User: I have a 63-residue minibinder modelled against a YopX protein domain-containing protein from Alphaproteobacteria, and the target chain may be one domain of a larger protein. Here are the starting sequences.
Target: MKVVTEFHDDLSCEIEASKTEDVYHGIIKYSEFEVGQISGRDLGAVSAQFKIICVLVDAGGMVRHGIIMLGYHNGAFEGDVLLVDGEIIGEWTSDDEEWCHFTATDAAMVSCSAPSPWLLHDSIATWMRETSGEKDPA
Starting binder: SREQFTRDLAEVSRAMYEAKARGDDRRALNIAAQYAFKLMSETDDADMLSEAADTIGRILRGE

This is the structural model for those sequences.
Amino acid sequence: MKVVTEFHDDLSCEIEASKTEDVYHGIIKYSEFEVGQISGRDLGAVSAQFKIICVLVDAGGMVRHGIIMLGYHNGAFEGDVLLVDGEIIGEWTSDDEEWCHFTATDAAMVSCSAPSPWLLHDSIATWMRETSGEKDPA
Amino acid sequence: SREQFTRDLAEVSRAMYEAKARGDDRRALNIAAQYAFKLMSETDDADMLSEAADTIGRILRGE
């Protein structure tokens, strides 16, 4: 059940209480497109996490699928790519044909590509699952 | 712990200010992002999360 929606420029966070667990979920949207989800023990925790995300996005970051692409909103269209634990896993760039390319740290060539930064985010998430293979929690 | 949070935020703030002083905005943002997501994985304490957001936000904005 939706509790509240918080707004920051083109970002919004629709906060919902779980009906089956004692947890709150925040669905983050950018101009009506879902870009990520967060969760916390209470409304305040989710709201504070959204505040952190807004700070990072204002500085040029984008967060989806537990992956952070820096340089997304500041007009650079290139930057570092991080995991939610802070590990830098590579970098991404865009070219004149509007394609975006992710190159993993120490890789000799582009690891994956997509026709937009939005879709590159999905491609990186897929690449990670395929490359890691056994990344599931024990 | 609240003590560890205070110490960690002070250290992160120092590192970010040093990067900004060098004109290395990319480095300051990387430090902030790494810290922020580590913190969110470690705690659901709204006050700690909000204080961290305020502090790193001010530094990134050049305040």
């Amino acid at each position: 059940m939706k509790v509240v929606t918080e707004f920051h420029d083109d970002l919004s966070c629709e906060i919902e209480a779980s009906k089956t667990e004692d947890v709150y979920h925040g669905i983050i949207k950018y101009s009506e497109f879902e870009v990520g989800q967060i969760s916390g023990r209470d409304l305040g925790a989710v709201s504070a996490q959204f505040k952190i995300i807004c700070v990072l996005v204002d500085a040029g970051g984008m967060v989806r699928h537990g992956i952070i692409m820096l340089g997304y909103h500041n007009g650079a269209f290139e930057g570092d790519v991080l995991l939610v634990d802070g590990e830098i896993i590579g970098e991404w760039t865009s070219d004149d044909e509007e394609w975006c390319h992710f190159t993993a740290t120490d890789a000799a060539m582009v690891s994956c590509s997509a026709p937009s930064p939005w879709l590159l985010h999905d491609s990186i998430a897929t690449w990670m699952r395929e490359t890691s293979g056994e990344k599931d929690p024990a | 712990s609240r003590e560890q949070f205070t110490r960690d935020l002070a250290e992160v703030s120092r590192a970010m200010y040093e990067a900004k002083a060098r004109g290395d905005d990319r480095r300051a943002l990387n430090i902030a992002a790494q810290y922020a997501f580590k913190l969110m994985s470690e705690t659901d304490d709204a006050d700690m999360l909000s204080e961290a957001a305020d502090t790193i936000g001010r530094i990134l904005r050049g305040e």
How does the starting design sit on the target?

Advisor: In the model, the binder uses its second and third helices, plus the loop between them. On helix 2, L29, A33, F37 and M40 line up along a nonpolar surface made of target residues such as I52, L56, A59, I68, L70 and V84. Q34 lies against the target's L82. At one edge, binder R26 forms salt bridges with the target's acidic D80 and E91, and N30 hydrogen-bonds to D80. In the loop, D44 sits by G40 and R41 and hydrogen-bonds to the backbone of R41. On helix 3, A46, L49, A53 and I56 cover G44, A48, K51, I52 and V55, while S50 and D54 make polar contacts with K51. Both the structures and the binding outcomes here are computed: designs are ranked by how good their interfaces look in predicted models, and nothing has been measured.

User: Start with K20M, on helix 1. What does swapping that lysine for methionine do?

Advisor: K20M ranks level with the starting design, which stays the running best. K20 has no steady contact with the target, and neither does M20. The likely reason is simply that this position lies outside the interface, so losing the charge there changes little.

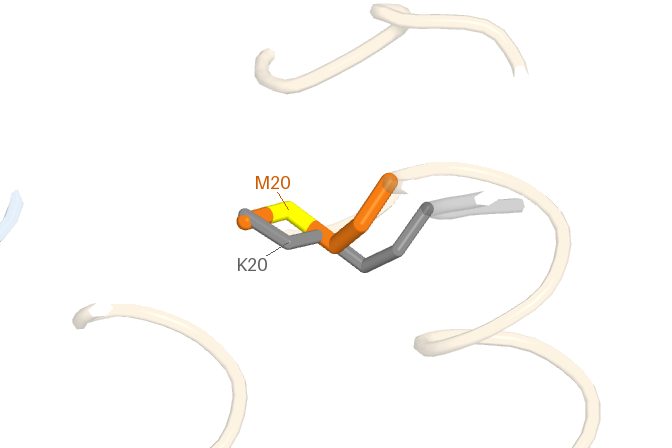
Close-up of K20M, with the old side chain in gray and the new one in orange; no target residue is close enough to be drawn in blue. Each close-up shows one of several predicted models, with close polar atoms joined by dashes; the description keeps to bonds found in a majority of the models.

User: Next is M40D, on helix 2. M40 touches the target directly, so what happens with an aspartate?

Advisor: This variant ranks lower, and the running best is unchanged. M40 rests against Q49 and I52 of the target. D40 swaps that for a hydrogen bond to Q49, and nearby the binder's Q34 loses L82 and F37 loses I68, although A36 and F37 both gain contact with I52. A plausible reading is that a short, charged side chain is a poor replacement for a long, nonpolar one beside I52.

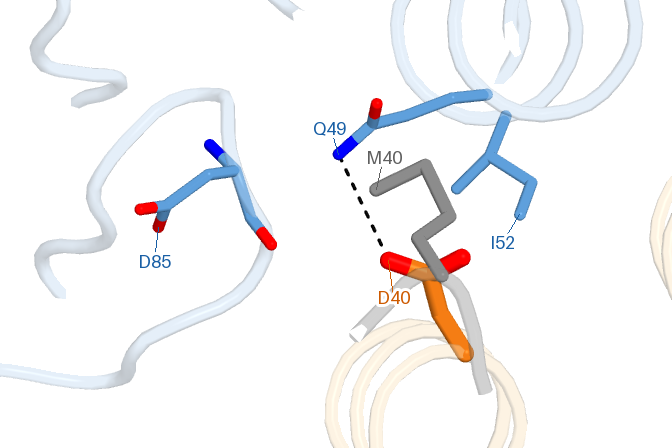
Close-up of M40D with target residues Q49, I52 and D85.

User: What about R26E, which reverses the charge facing D80 and E91?

Advisor: R26E is predicted to bind about as well as the starting design, so it isn't carried forward. That is surprising from the contacts. R26 has salt bridges to D80 and E91 and touches G79, whereas E26 puts a negative charge near the negative D80, and the binder's N30 loses its hydrogen bond to D80 as well. Chemistry would suggest a penalty, and the contacts don't explain why none appears.

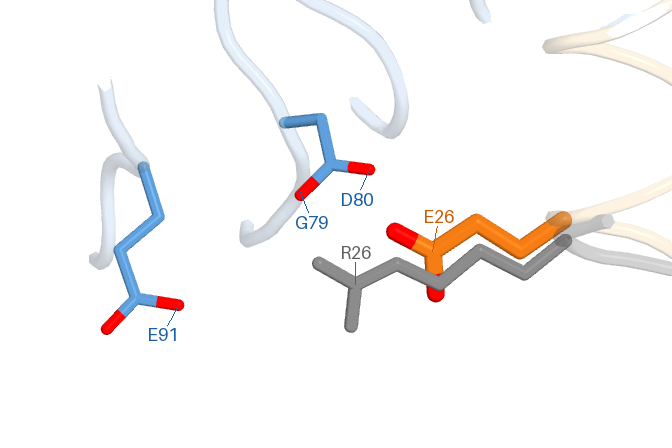
Close-up of R26E with target residues G79, D80 and E91.

User: Then I56L, on helix 3, trading one nonpolar side chain for its isomer?

Advisor: The ranking hardly moves, and the starting design remains the running best. I56 sits against the target's V55, and L56 keeps only a marginal contact with it. The two side chains match in size and polarity, which probably accounts for the small effect.

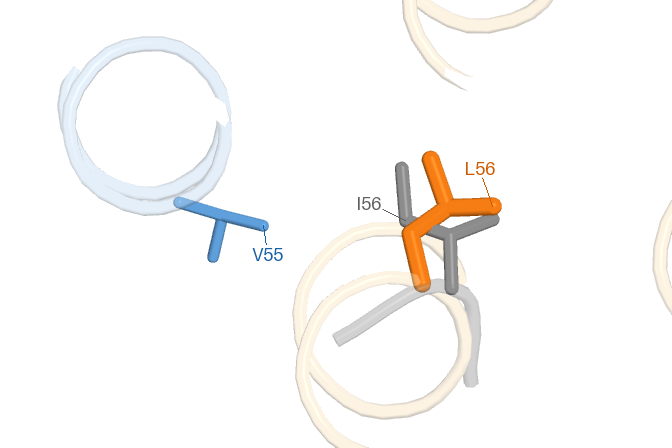
Close-up of I56L with target residue V55.

User: D45E keeps the charge but lengthens the side chain in the loop. Does that matter?

Advisor: No real change is predicted, and the substitution isn't kept. D45 has no steady partner on the target, while the longer E45 is modelled in a salt bridge with R41. Opposite charges make that pairing reasonable, but one extra bridge doesn't lift the ranking here.

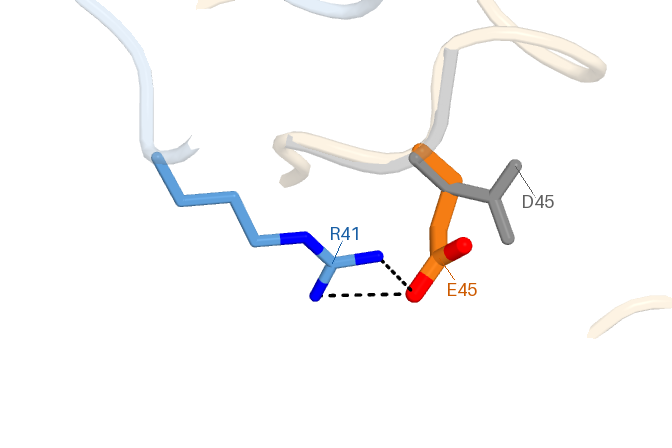
Close-up of D45E with target residue R41.

User: Now Q34L on helix 2. Does a nonpolar side chain do better than glutamine near L82?

Advisor: Q34L comes out level with the running best, which stands. Q34 lies against L82, while L34 turns up against G86 and I88 instead. Elsewhere, the binder's R26 loses its salt bridge to E91. Perhaps the new nonpolar contact and the lost charge pair offset each other, though the model can't confirm that.

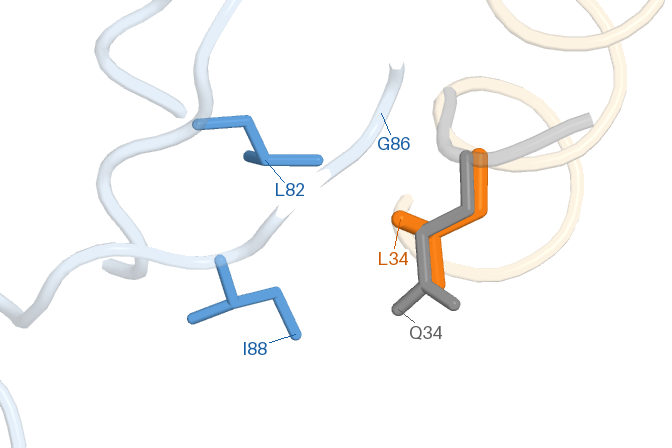
Close-up of Q34L with target residues L82, G86 and I88.

User: And the acidic option at the same place, Q34E?

Advisor: It also ranks level, and the starting design is still the one to beat. E34 has no steady contact, so the touch on L82 is gone, and the binder's N30 loses its hydrogen bond to D80. With both leucine and glutamate tolerated, this position seems to carry little of the predicted binding in the starting design.

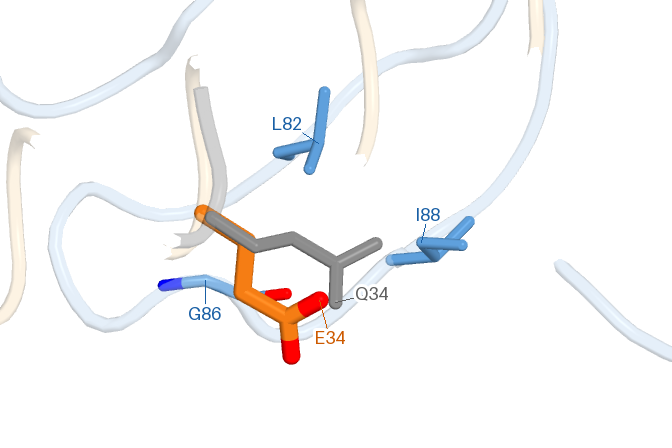
Close-up of Q34E with target residues L82, G86 and I88.

User: Next, D45E/L60I, which pairs the loop substitution with one near the end of helix 3.

Advisor: The pair is expected neither to help nor to hurt, and it isn't carried forward. I60 settles against the target's A59, where L60 makes only marginal contact with V55 and A59. E45 shows no steady contact this time, so its earlier bridge to R41 isn't a dependable feature of the models. Swapping one nonpolar side chain for another of equal size is a mild change, in keeping with the flat result.

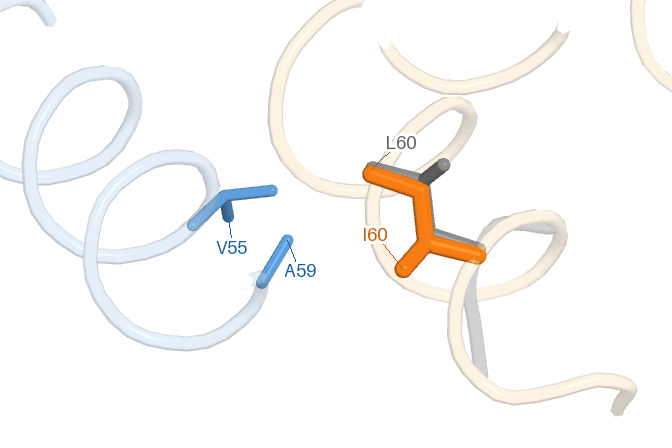
Close-up of L60I with target residues V55 and A59.

User: A36G/F37L changes two neighbours on helix 2, and F37 is in the middle of the nonpolar surface. How does it fare?

Advisor: A36G/F37L ranks far higher and becomes the running best. F37 touches L56, I68 and V84; L37 keeps all three and adds L82 and G86. G36 has only a slight contact with I52, much as A36 did. Around them, A33 reaches L82, M40 reaches I53 and S41 meets D85. One inference is that a flexible, nonaromatic side chain suits this greasy patch better than a flat ring, but the two substitutions came together, so neither can claim the gain alone.

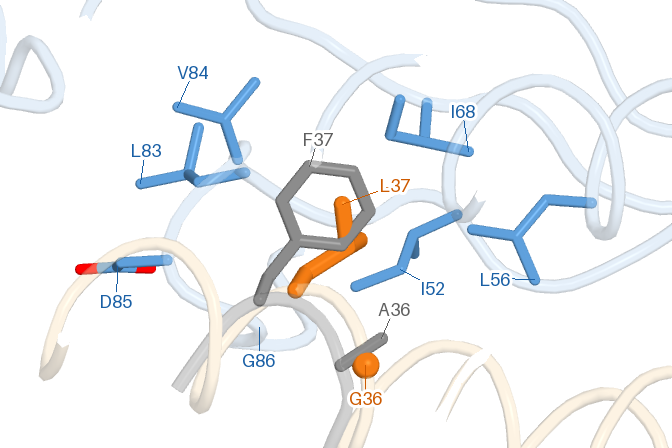
Close-up of A36G/F37L with target residues I52, L56, I68, L83, V84, D85 and G86.

User: From that new running best, what about A32F/G36W, which puts two large aromatics on helix 2?

Advisor: This variant is predicted to weaken binding severely, so the running best keeps A32 and G36. Taken singly, the new side chains look busy: F32 covers I52 and L56, and W36 covers A48, Q49 and I52. But the whole binder moves on the target, and A33 loses L56 and L70. Probably there isn't room for this much added bulk in the existing fit, though the pair doesn't show which aromatic does more harm.

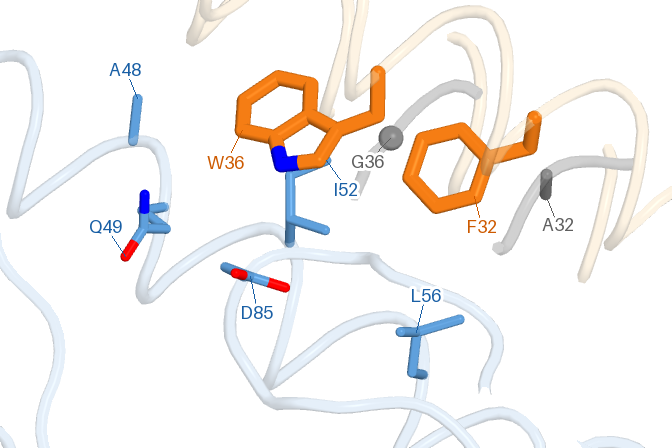
Close-up of A32F/G36W with target residues A48, Q49, I52, L56 and D85.

User: K20M again, this time on the updated running best. Does the new background change the answer?

Advisor: It doesn't: the variant ranks level once more, and K20 stays. Neither side chain has a steady contact with the target in this background either, which fits a position away from the interface.

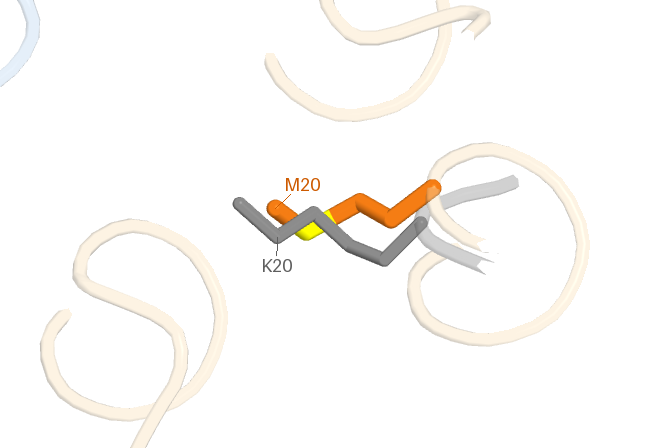
Close-up of K20M; no target residue is close enough to be drawn.

User: Now R26Q/A33V, one substitution at the charged edge and one in the nonpolar middle.

Advisor: The pair ranks far lower and is dropped. Q26 loses the salt bridges to D80 and E91 and keeps just a faint contact with G71. V33 still touches L56 and L70 and gains I68, but it gives up L82. Nearby, the binder's L29 loses L70 and N30 loses D80. Losing a charge that pairs with acidic residues may contribute, as may the extra bulk at 33, but this variant can't separate them.

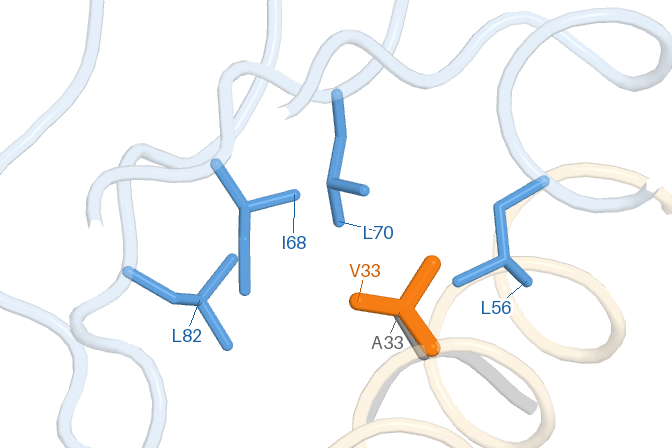
Close-up of A33V with target residues L56, I68, L70 and L82.

User: N30S shortens the side chain that meets D80. What does that do?

Advisor: N30S is predicted to strengthen binding, and it becomes the running best, now with S30, G36 and L37. N30 both hydrogen-bonds to D80 and rests against it; S30 keeps the hydrogen bond with a smaller side chain. Serine may fit this tight edge more easily while still offering a polar partner, but the contacts alone don't explain the gain.

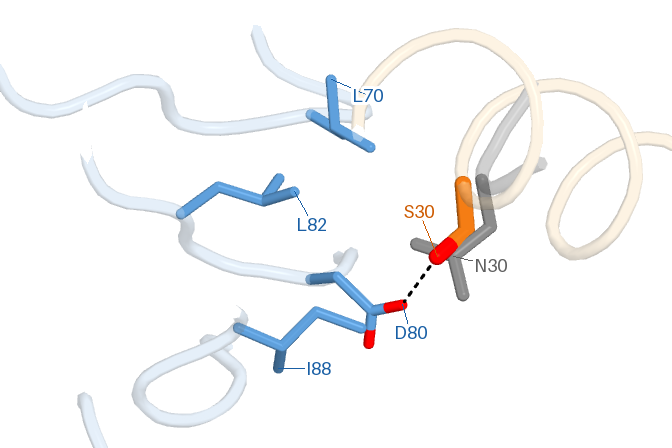
Close-up of N30S with target residues L70, D80, L82 and I88.

User: A33 comes up again with A33E. How does a glutamate do there?

Advisor: A33E is expected to hurt badly, and the running best is unchanged. A33 touches L56, L70 and L82, while E33 holds on to L56 only. The binder also shifts on the target, and R26 loses its salt bridges to E78 and E91 and its contact with G79. Placing a negative charge among nonpolar residues is the likely problem, since nothing there can balance it.

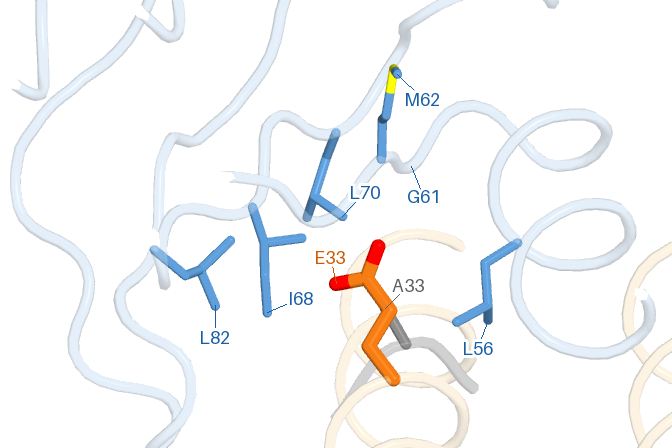
Close-up of A33E with target residues L56, G61, M62, I68, L70 and L82.

User: S30K/A53L gives D80 a positive partner and adds bulk on helix 3. Where does it rank?

Advisor: Far below the running best, so neither substitution is kept. At the two sites themselves the contacts look richer: K30 forms a salt bridge with D80 and touches I88, and L53 adds V55 to K51 and I52. The losses are elsewhere, where Q34 leaves L82, L49 leaves I52 and S50 loses its hydrogen bond to K51. Extra size may be disturbing a close fit, but which substitution is responsible stays open.

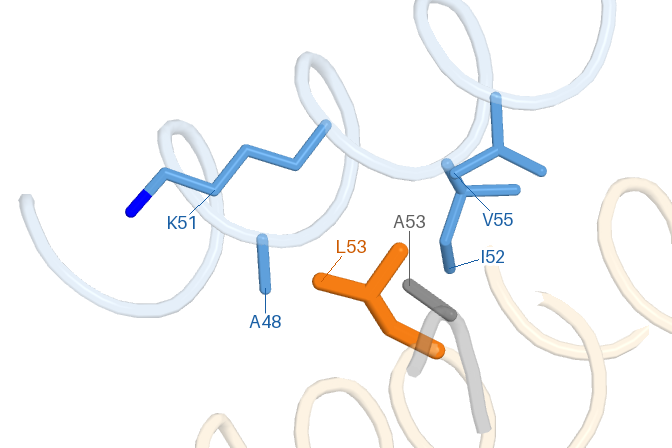
Close-up of A53L with target residues A48, K51, I52 and V55.

User: Finally, K20M/L37F, which brings the phenylalanine back at 37 alongside the helix 1 substitution.

Advisor: K20M/L37F ranks lower, and the running best holds. F37 keeps L56, I68 and V84 but loses L82 and G86, while R26 loses E78 and S41 loses D85. K20M makes no difference in two separate backgrounds, so the drop most likely comes from L37F, in line with a patch that prefers leucine's flexible shape to an aromatic ring.

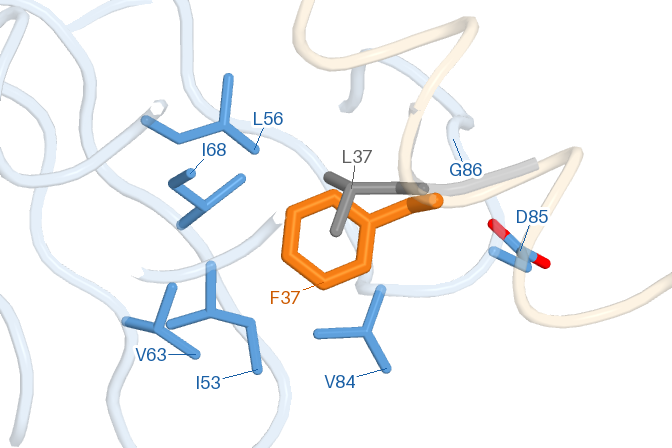
Close-up of L37F with target residues I53, L56, V63, I68, V84, D85 and G86.

User: Which design ends up best overall?

Advisor: The best is the starting design with N30S/A36G/F37L, and it is predicted to bind far better than the start.
Final binder: SREQFTRDLAEVSRAMYEAKARGDDRRALSIAAQYGLKLMSETDDADMLSEAADTIGRILRGE
Its modelled interface is confident. R26 now bridges E78, D80 and E91, S30 hydrogen-bonds to D80, and L37 covers L56, I68, L82, V84 and G86.

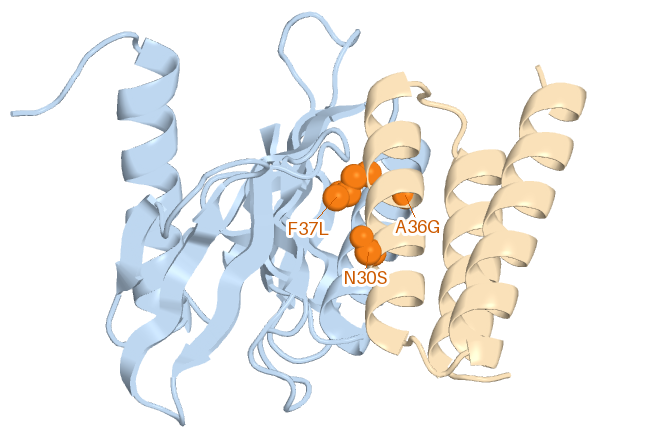
The whole final complex, with the target in pale blue, the binder in pale orange and the side chains that differ from the start as orange spheres.

User: So what does this target want from a binder?

Advisor: The predictions favor a nonpolar helix face with close-fitting side chains. Position 37 matters most clearly: leucine suits the patch around L56, I68, L82 and V84 better than phenylalanine. Position 33 favors small, uncharged alanine, since glutamate is strongly disfavored and valine appears only in a poor pair. Position 40 wants a long nonpolar side chain near I52, not aspartate.

At the edge by D80, serine at 30 is favored over asparagine, and lysine fails in combination despite its salt bridge. Arginine at 26 suits the acidic E78, D80 and E91, yet R26E costs nothing in the starting design, so its importance is uncertain. Glycine at 36 is part of the best design, but its own share is untested.

On helix 3, L49, S50, A53 and D54 meet A48, K51 and I52 in the final model. Alanine at 53 is the safer choice, though leucine was tried only alongside S30K. Positions 20, 34, 45, 56 and 60 tolerate the substitutions tried, mostly in the starting background. What to avoid is charge in the nonpolar middle, and large side chains added merely to collect contacts: several variants gain contacts where they are changed and still rank far lower.